Designing a minibinder against a halobacterial output domain protein

The target is the Halobacterial output domain-containing protein from Halobacteria.

Target sequence: MSQIQTVETESRSVSQAVIDAVAAVEGTPPTELTPPLYDVVDPEALENVFAGKASLGKVVFNYNSYEVSVEADGHVAVEDHAR

Starting binder sequence: SKFLIKDEEVDGYLILFLRLASGTVLKVVIPYDPNNMEVTLISNEDGSATIEVLDKDDDEPVSYNFSAEMSEEERNKKAKELAKKLLEKLKKKQ

Predicted complex (target, then binder):
Amino acid sequence: MSQIQTVETESRSVSQAVIDAVAAVEGTPPTELTPPLYDVVDPEALENVFAGKASLGKVVFNYNSYEVSVEADGHVAVEDHAR
Amino acid sequence: SKFLIKDEEVDGYLILFLRLASGTVLKVVIPYDPNNMEVTLISNEDGSATIEVLDKDDDEPVSYNFSAEMSEEERNKKAKELAKKLLEKLKKKQ
């Protein structure tokens, strides 16, 4: 059964929410997460797609063995495929 | 490689700029209604990108995959097919 971690952006940036969610599943401090997020997805682009008037609903990408989904309503989900 | 470059909304169209794992930049222009459609962008492990559009009245999304192994002409043809399908959906609602 895959482990799922859901984090809301709330008062943090989308990029930080992604980092926090992946680090939580990995069991590491967010500052020690590797590879850095910018090797996986452009953090500025990720922020911009949800900050503007554009109505993207969801972006899905892989980070290590995890599937990360980011929704416009502020939810970030991380699923560990290895589990 | 960075996947998502940017998006813009102009005159009832969504303009997407995506970078495939190969470095190829994909520009896709689609008609769309933000009140009734949800766009999902997917960076696949094989380096391709998938664009899915779910109209709230439908049970399944329209889904198209774009890879760097396709020629630019093939990717453009697929982008036009996606746009045509979405335009047909929008016309039915009017």
């Amino acid at each position: 059964m895959s482990q799922i971690q859901t984090v809301e952006t709330e008062s943090r940036s989308v990029s930080q929410a992604v980092i926090d969610a992946v680090a939580a599943v990995e069991g590491t401090p967010p500052t020690e997460l590797t590879p850095p997020l910018y090797d996986v997805v452009d953090p500025e682009a990720l922020e911009n797609v949800f900050a503007g008037k554009a109505s993207l609903g969801k972006v899905v990408f892989n980070y290590n063995s995890y599937e990360v989904s980011v929704e416009a309503d502020g939810h970030v989900a991380v699923e560990d495929h290895a589990r | 490689s960075k996947f998502l470059i940017k998006d813009e909304e102009v005159d009832g169209y969504l303009i997407l700029f995506l970078r495939l794992a190969s470095g190829t930049v994909l520009k896709v222009v689609i008609p769309y209604d933000p009140n009734n459609m949800e766009v999902t962008l997917i960076s696949n492990e094989d380096g391709s990108a998938t664009i899915e559009v779910l109209d709230k009245d439908d049970d399944e999304p329209v889904s198209y995959n774009f890879s760097a192994e396709m020629s630019e002409e093939e990717r453009n043809k697929k982008a036009k097919e996606l746009a045509k399908k979405l335009l047909e959906k929008l016309k039915k609602k009017q």

All structures and binding outcomes here are computer predictions, not laboratory measurements.

Problem: What do F3→I, in the binder's N-terminal loop, and E38→H, in its fourth strand, do together?

Solution: The variant is a poorer predicted binder than the start. Originally, F3 grazes target V40, V41 and V59, while E38 rests against target G57. The variant cannot be placed reliably on the target, and neither substitution can be singled out.

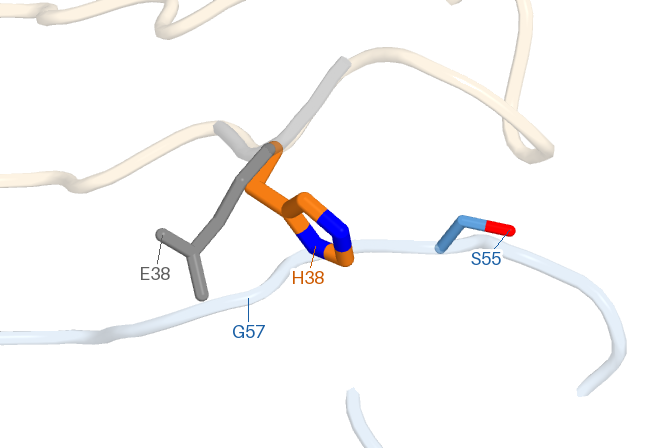
E38→H overlaid on the earlier pose, with the old side chain gray, the new one orange, and target S55 and G57 blue. Each close-up shows one of several predicted models, with close polar atoms joined by dashes; the text follows the consensus of the predictions, so the two can differ.

Problem: How does the fourth strand respond to T40→E with L41→K?

Solution: This pair makes a far poorer predicted binder, with no dependable pose. In the start, T40 touches target K58, while L41 sits against target L56 and forms backbone hydrogen bonds with K58 and V60. A charge beside nonpolar L56 could upset this strand pairing, though T40→E may also contribute.

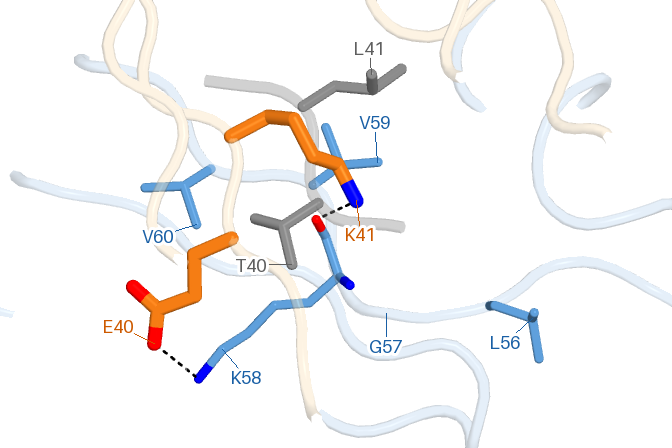
T40→E and L41→K with target L56 through V60.

Problem: What happens with F3→L alone?

Solution: It is a poorer predicted binder. Leucine is hydrophobic but smaller than phenylalanine, so it may lose the already faint contacts with target V40, V41 and V59. Its placement is too uncertain to tell.

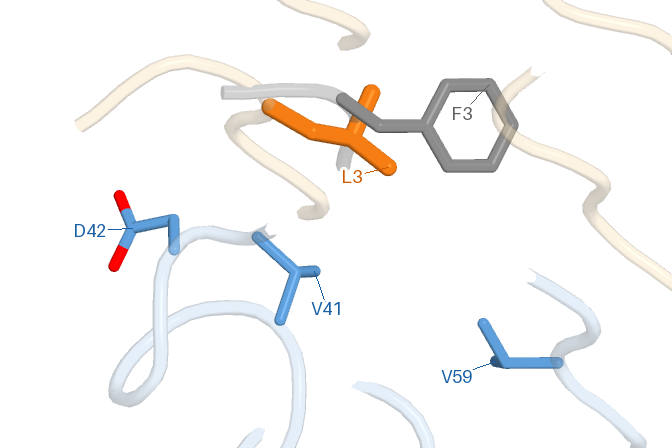
F3→L with target V41, D42 and V59.

Problem: Does E9→D, in the binder's first strand, make a difference?

Solution: Yes, it gives a poorer predicted binder. E9 only just reaches target K53 and A54, and aspartate carries the same charge on a shorter side chain. Reach may matter, but without a reliable pose the cause stays open.

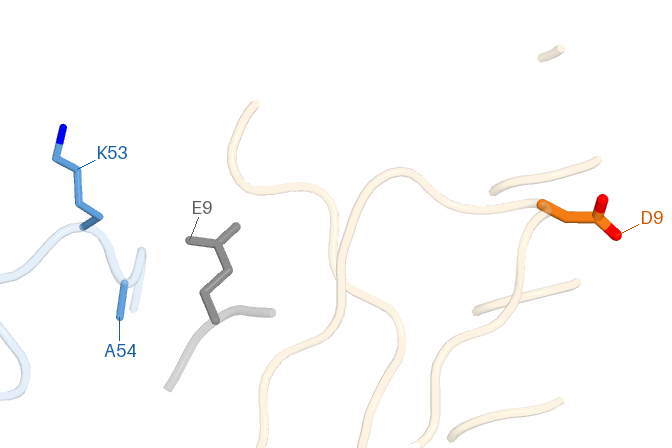
E9→D overlaid on the earlier pose, with target K53 and A54.

Problem: What about S1→Q at the N-terminus, with L4→F in the first strand?

Solution: The result is a poorer predicted binder. Beforehand, S1 brushes target D39 and V40, and L4 lies against A45 and V49 on a target helix. The new contacts cannot be assigned with confidence, and either substitution could be responsible.

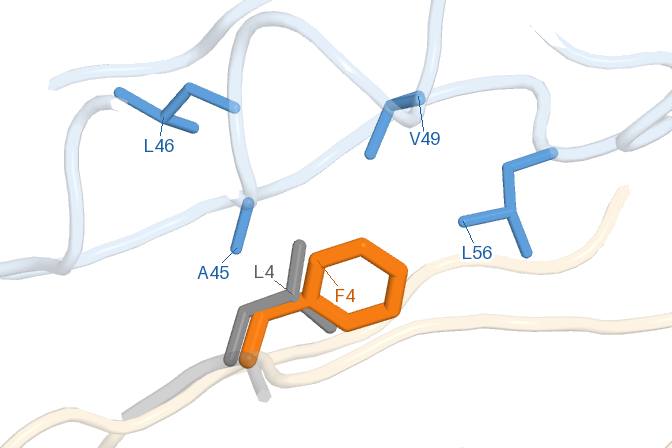
L4→F with target A45, L46, V49 and L56.

Problem: How does I42→M fare in the fourth strand?

Solution: Methionine makes a poorer predicted binder, whose position on the target is uncertain. I42 leans on target V60, and its β-branched shape favors strands, so the more flexible methionine may support that arrangement less well.

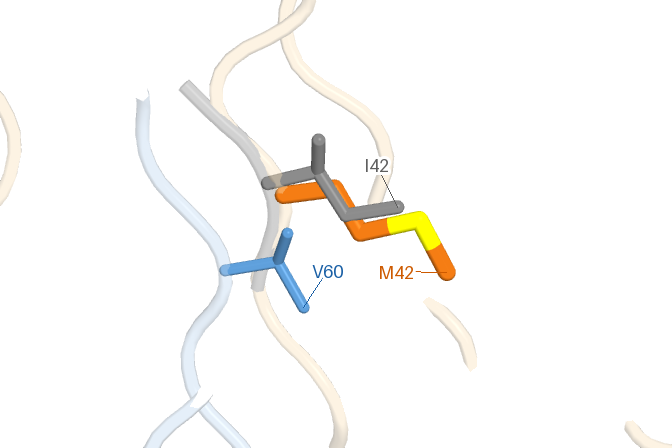
I42→M with target V60.

Problem: What follows from E38→V and V39→T, neighbors in the same strand?

Solution: The variant is a comparable predicted binder, so the start remains the running best. V38 only skims target A54, S55 and G57, where E38 sat against G57. T39 keeps the contact with target L56 and the backbone hydrogen bonds to G57 and K58, adding one to S55. Binder K2 also picks up target V41, but these shifts bring no clear net gain.

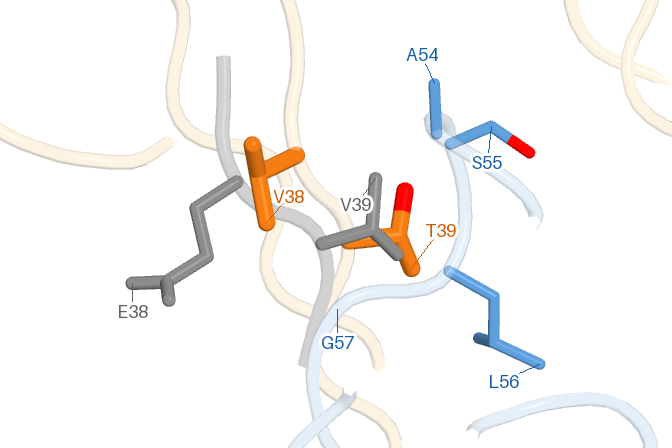
E38→V and V39→T with target A54, S55, L56 and G57.

Problem: What does F3→A do in the N-terminal loop?

Solution: It yields a poorer predicted binder with no trustworthy pose. Removing the ring probably sacrifices its light contacts with target V40, V41 and V59, consistent with the leucine result in this same background.

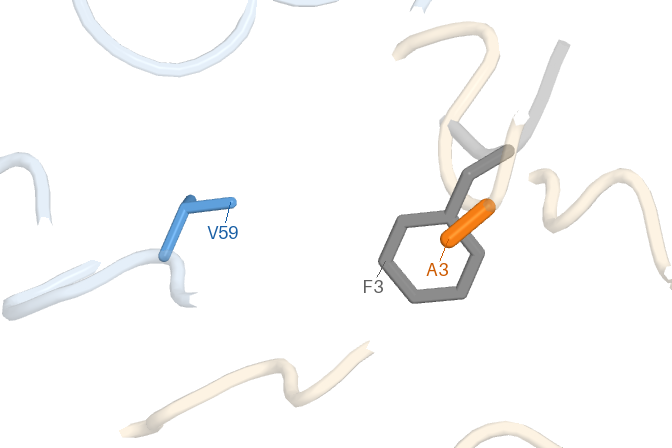
F3→A with target V59.

Problem: How do L4→F and D7→A behave together in the first strand?

Solution: This variant is a far better predicted binder and becomes the running best. F4 touches target D42 and A45, where L4 touched A45 and V49. A7 meets target L56, where D7 lay against V49. Binder K2 also gains contacts with target V40 and V41 and a hydrogen bond to the backbone of Y38.

Removing a carboxylate from a nonpolar surface plausibly helps, and the new ring may reseat the N-terminus. L4→F also appeared in a poorer variant, which hints that D7→A matters, but neither is tested alone here.

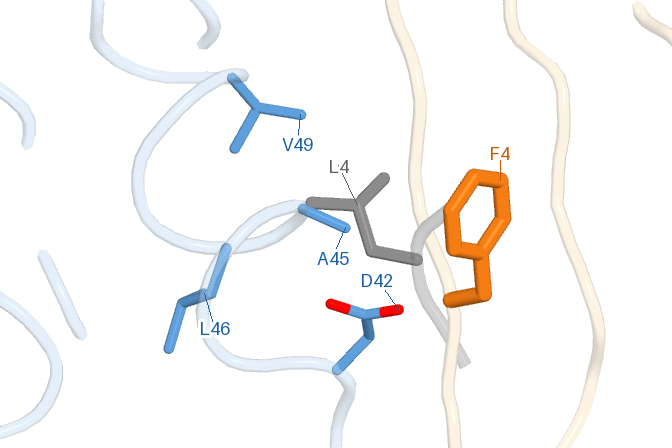
L4→F with target D42, A45, L46 and V49.

Problem: With F4 and A7 carried forward, what does K2→Y do in the loop?

Solution: Tyrosine gives a poorer predicted binder. K2 runs along target V40, V41 and D42 and hydrogen bonds to the Y38 backbone, whereas Y2 touches only D39. Binder F3 also loses its backbone hydrogen bond to target D42. A slender, positive side chain seems better suited to this acidic stretch.

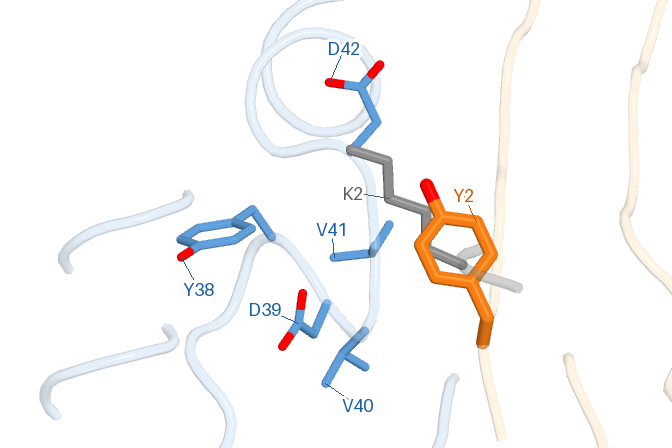
K2→Y with target Y38 through D42.

Problem: What is the effect of adding a hydroxyl through F3→Y?

Solution: The variant is a poorer predicted binder than the running best. Y3 preserves F3's backbone hydrogen bonds to target V40 and D42 and its contact with V41. However, binder K2 trades its contacts with target V40, V41 and D42 for D39, suggesting that accommodating the hydroxyl disturbs the neighboring lysine.

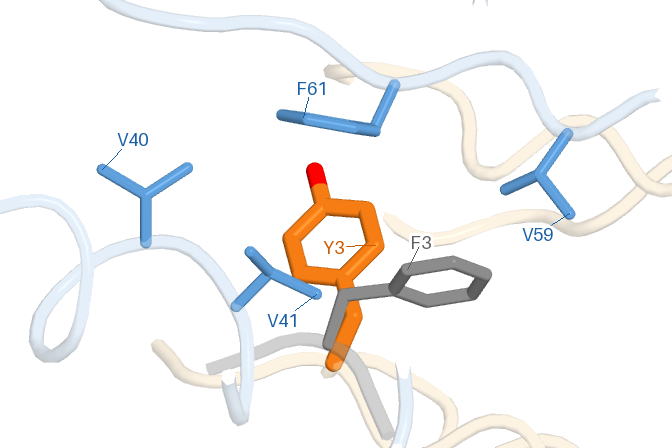
F3→Y with target V40, V41, V59 and F61.

Problem: What comes of F4→W combined with E45→Q, in the loop after the fourth strand?

Solution: It is about as good a predicted binder, and neither substitution is kept. W4 touches target D42 and A45 just as F4 does, and Q45 lies beside target N62 like E45. These sites appear to tolerate a larger ring and a neutral amide, at least together.

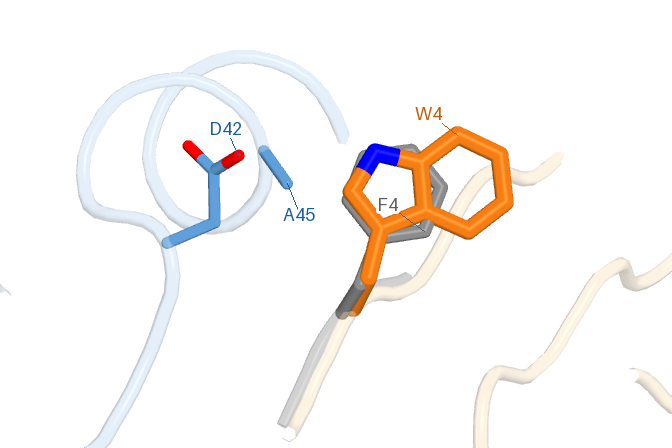
F4→W with target D42 and A45.

Problem: How does F3→L fare with F4 and A7 in place?

Solution: Here it is a better predicted binder, and it becomes the running best. L3 retains the backbone hydrogen bonds to target V40 and D42 and the V41 contact, and also reaches target F61. The same substitution hurt the starting design. Perhaps the loop now sits more snugly, so a branched side chain fits between V41 and F61 better than a flat ring.

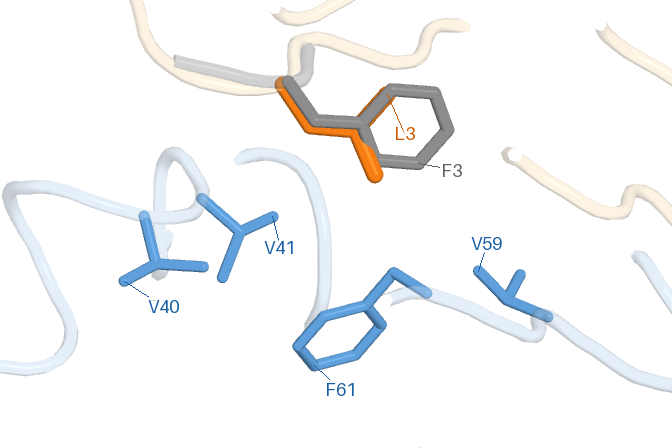
F3→L with target V40, V41, V59 and F61.

Problem: What happens when the loop substitutions L3→Y and E45→D are combined?

Solution: A far poorer predicted binder results. Y3 still touches target V41 but loses F61 and the backbone hydrogen bonds to V40 and D42. D45 hydrogen bonds to target N62, which E45 only grazed, yet binder S43 loses its own bond to N62. Binder K2 and I5 also lose target V40 and V59, respectively. Tyrosine is a suspect given its earlier showing, though E45→D may share the blame.

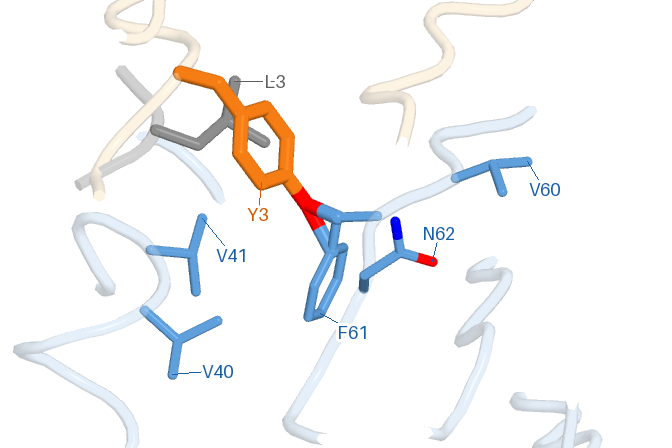
L3→Y with target V40, V41, V60, F61 and N62.

Problem: What does S43→F do in the fourth strand?

Solution: It makes a better predicted binder and is carried into the running best. Like serine, F43 touches target F61 and uses its backbone to hydrogen bond with V60 and N62. It additionally reaches target V59, so the gain probably comes from burying more nonpolar surface while preserving the strand pairing.

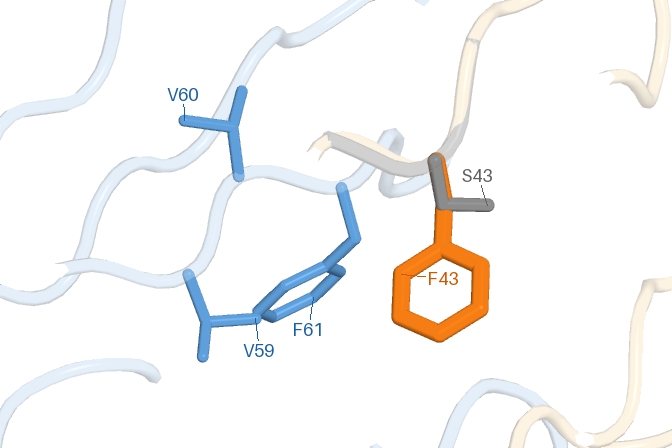
S43→F with target V59, V60 and F61.

Problem: With F43 present, how does the loop respond to L3→K?

Solution: The lysine variant is a poorer predicted binder, so L3 stays. K3 keeps the backbone pairing and the target V41 contact, and adds a hydrogen bond to the V40 backbone, but it loses F61. Binder E45 gains contact with target N62 while F43 loses its hydrogen bond there. The added polar bond apparently cannot offset placing a charge at a hydrophobic site.

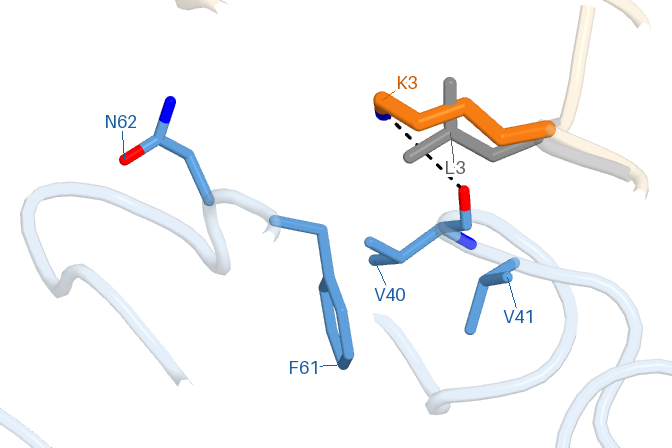
L3→K with target V40, V41, F61 and N62.

The best design overall carries F3→L, L4→F, D7→A and S43→F. It is a far better predicted binder than the start, with a confidently modeled interface.

Final binder sequence: SKLFIKAEEVDGYLILFLRLASGTVLKVVIPYDPNNMEVTLIFNEDGSATIEVLDKDDDEPVSYNFSAEMSEEERNKKAKELAKKLLEKLKKKQ

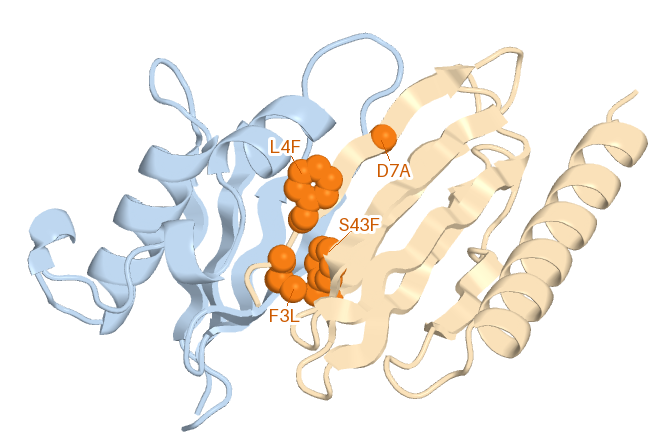
The whole final complex, with the target pale blue, the binder pale orange, and side chains that differ from the start as orange spheres.

The predictions favor a binder that grips this target through backbone hydrogen bonds backed by hydrophobic side chains. Binder V39, L41 and F43 pair with the target from G57 to N62 and cover L56, V59 and F61. Position 43 does better with an aromatic ring than with serine, and position 42 prefers isoleucine to methionine against target V60. Valine and threonine are tolerated together at 38 and 39.

At the binder's N-terminus, the predictions favor lysine at 2 along target Y38 to D42, and leucine at 3 against V41 and F61. That leucine helps in a design that already has an aromatic residue at 4, over target D42 and A45, and alanine at 7, beside L56, so a substitution can be worth retesting after its neighbors change.

The predictions disfavor tyrosine at binder position 2, tyrosine or lysine at 3, and, in the starting background, alanine at 3, aspartate at 9 and especially the charged pair E40 and K41. Extra hydrogen bonds alone do not signal a better predicted binder, particularly when nonpolar contacts or existing backbone bonds are lost in exchange.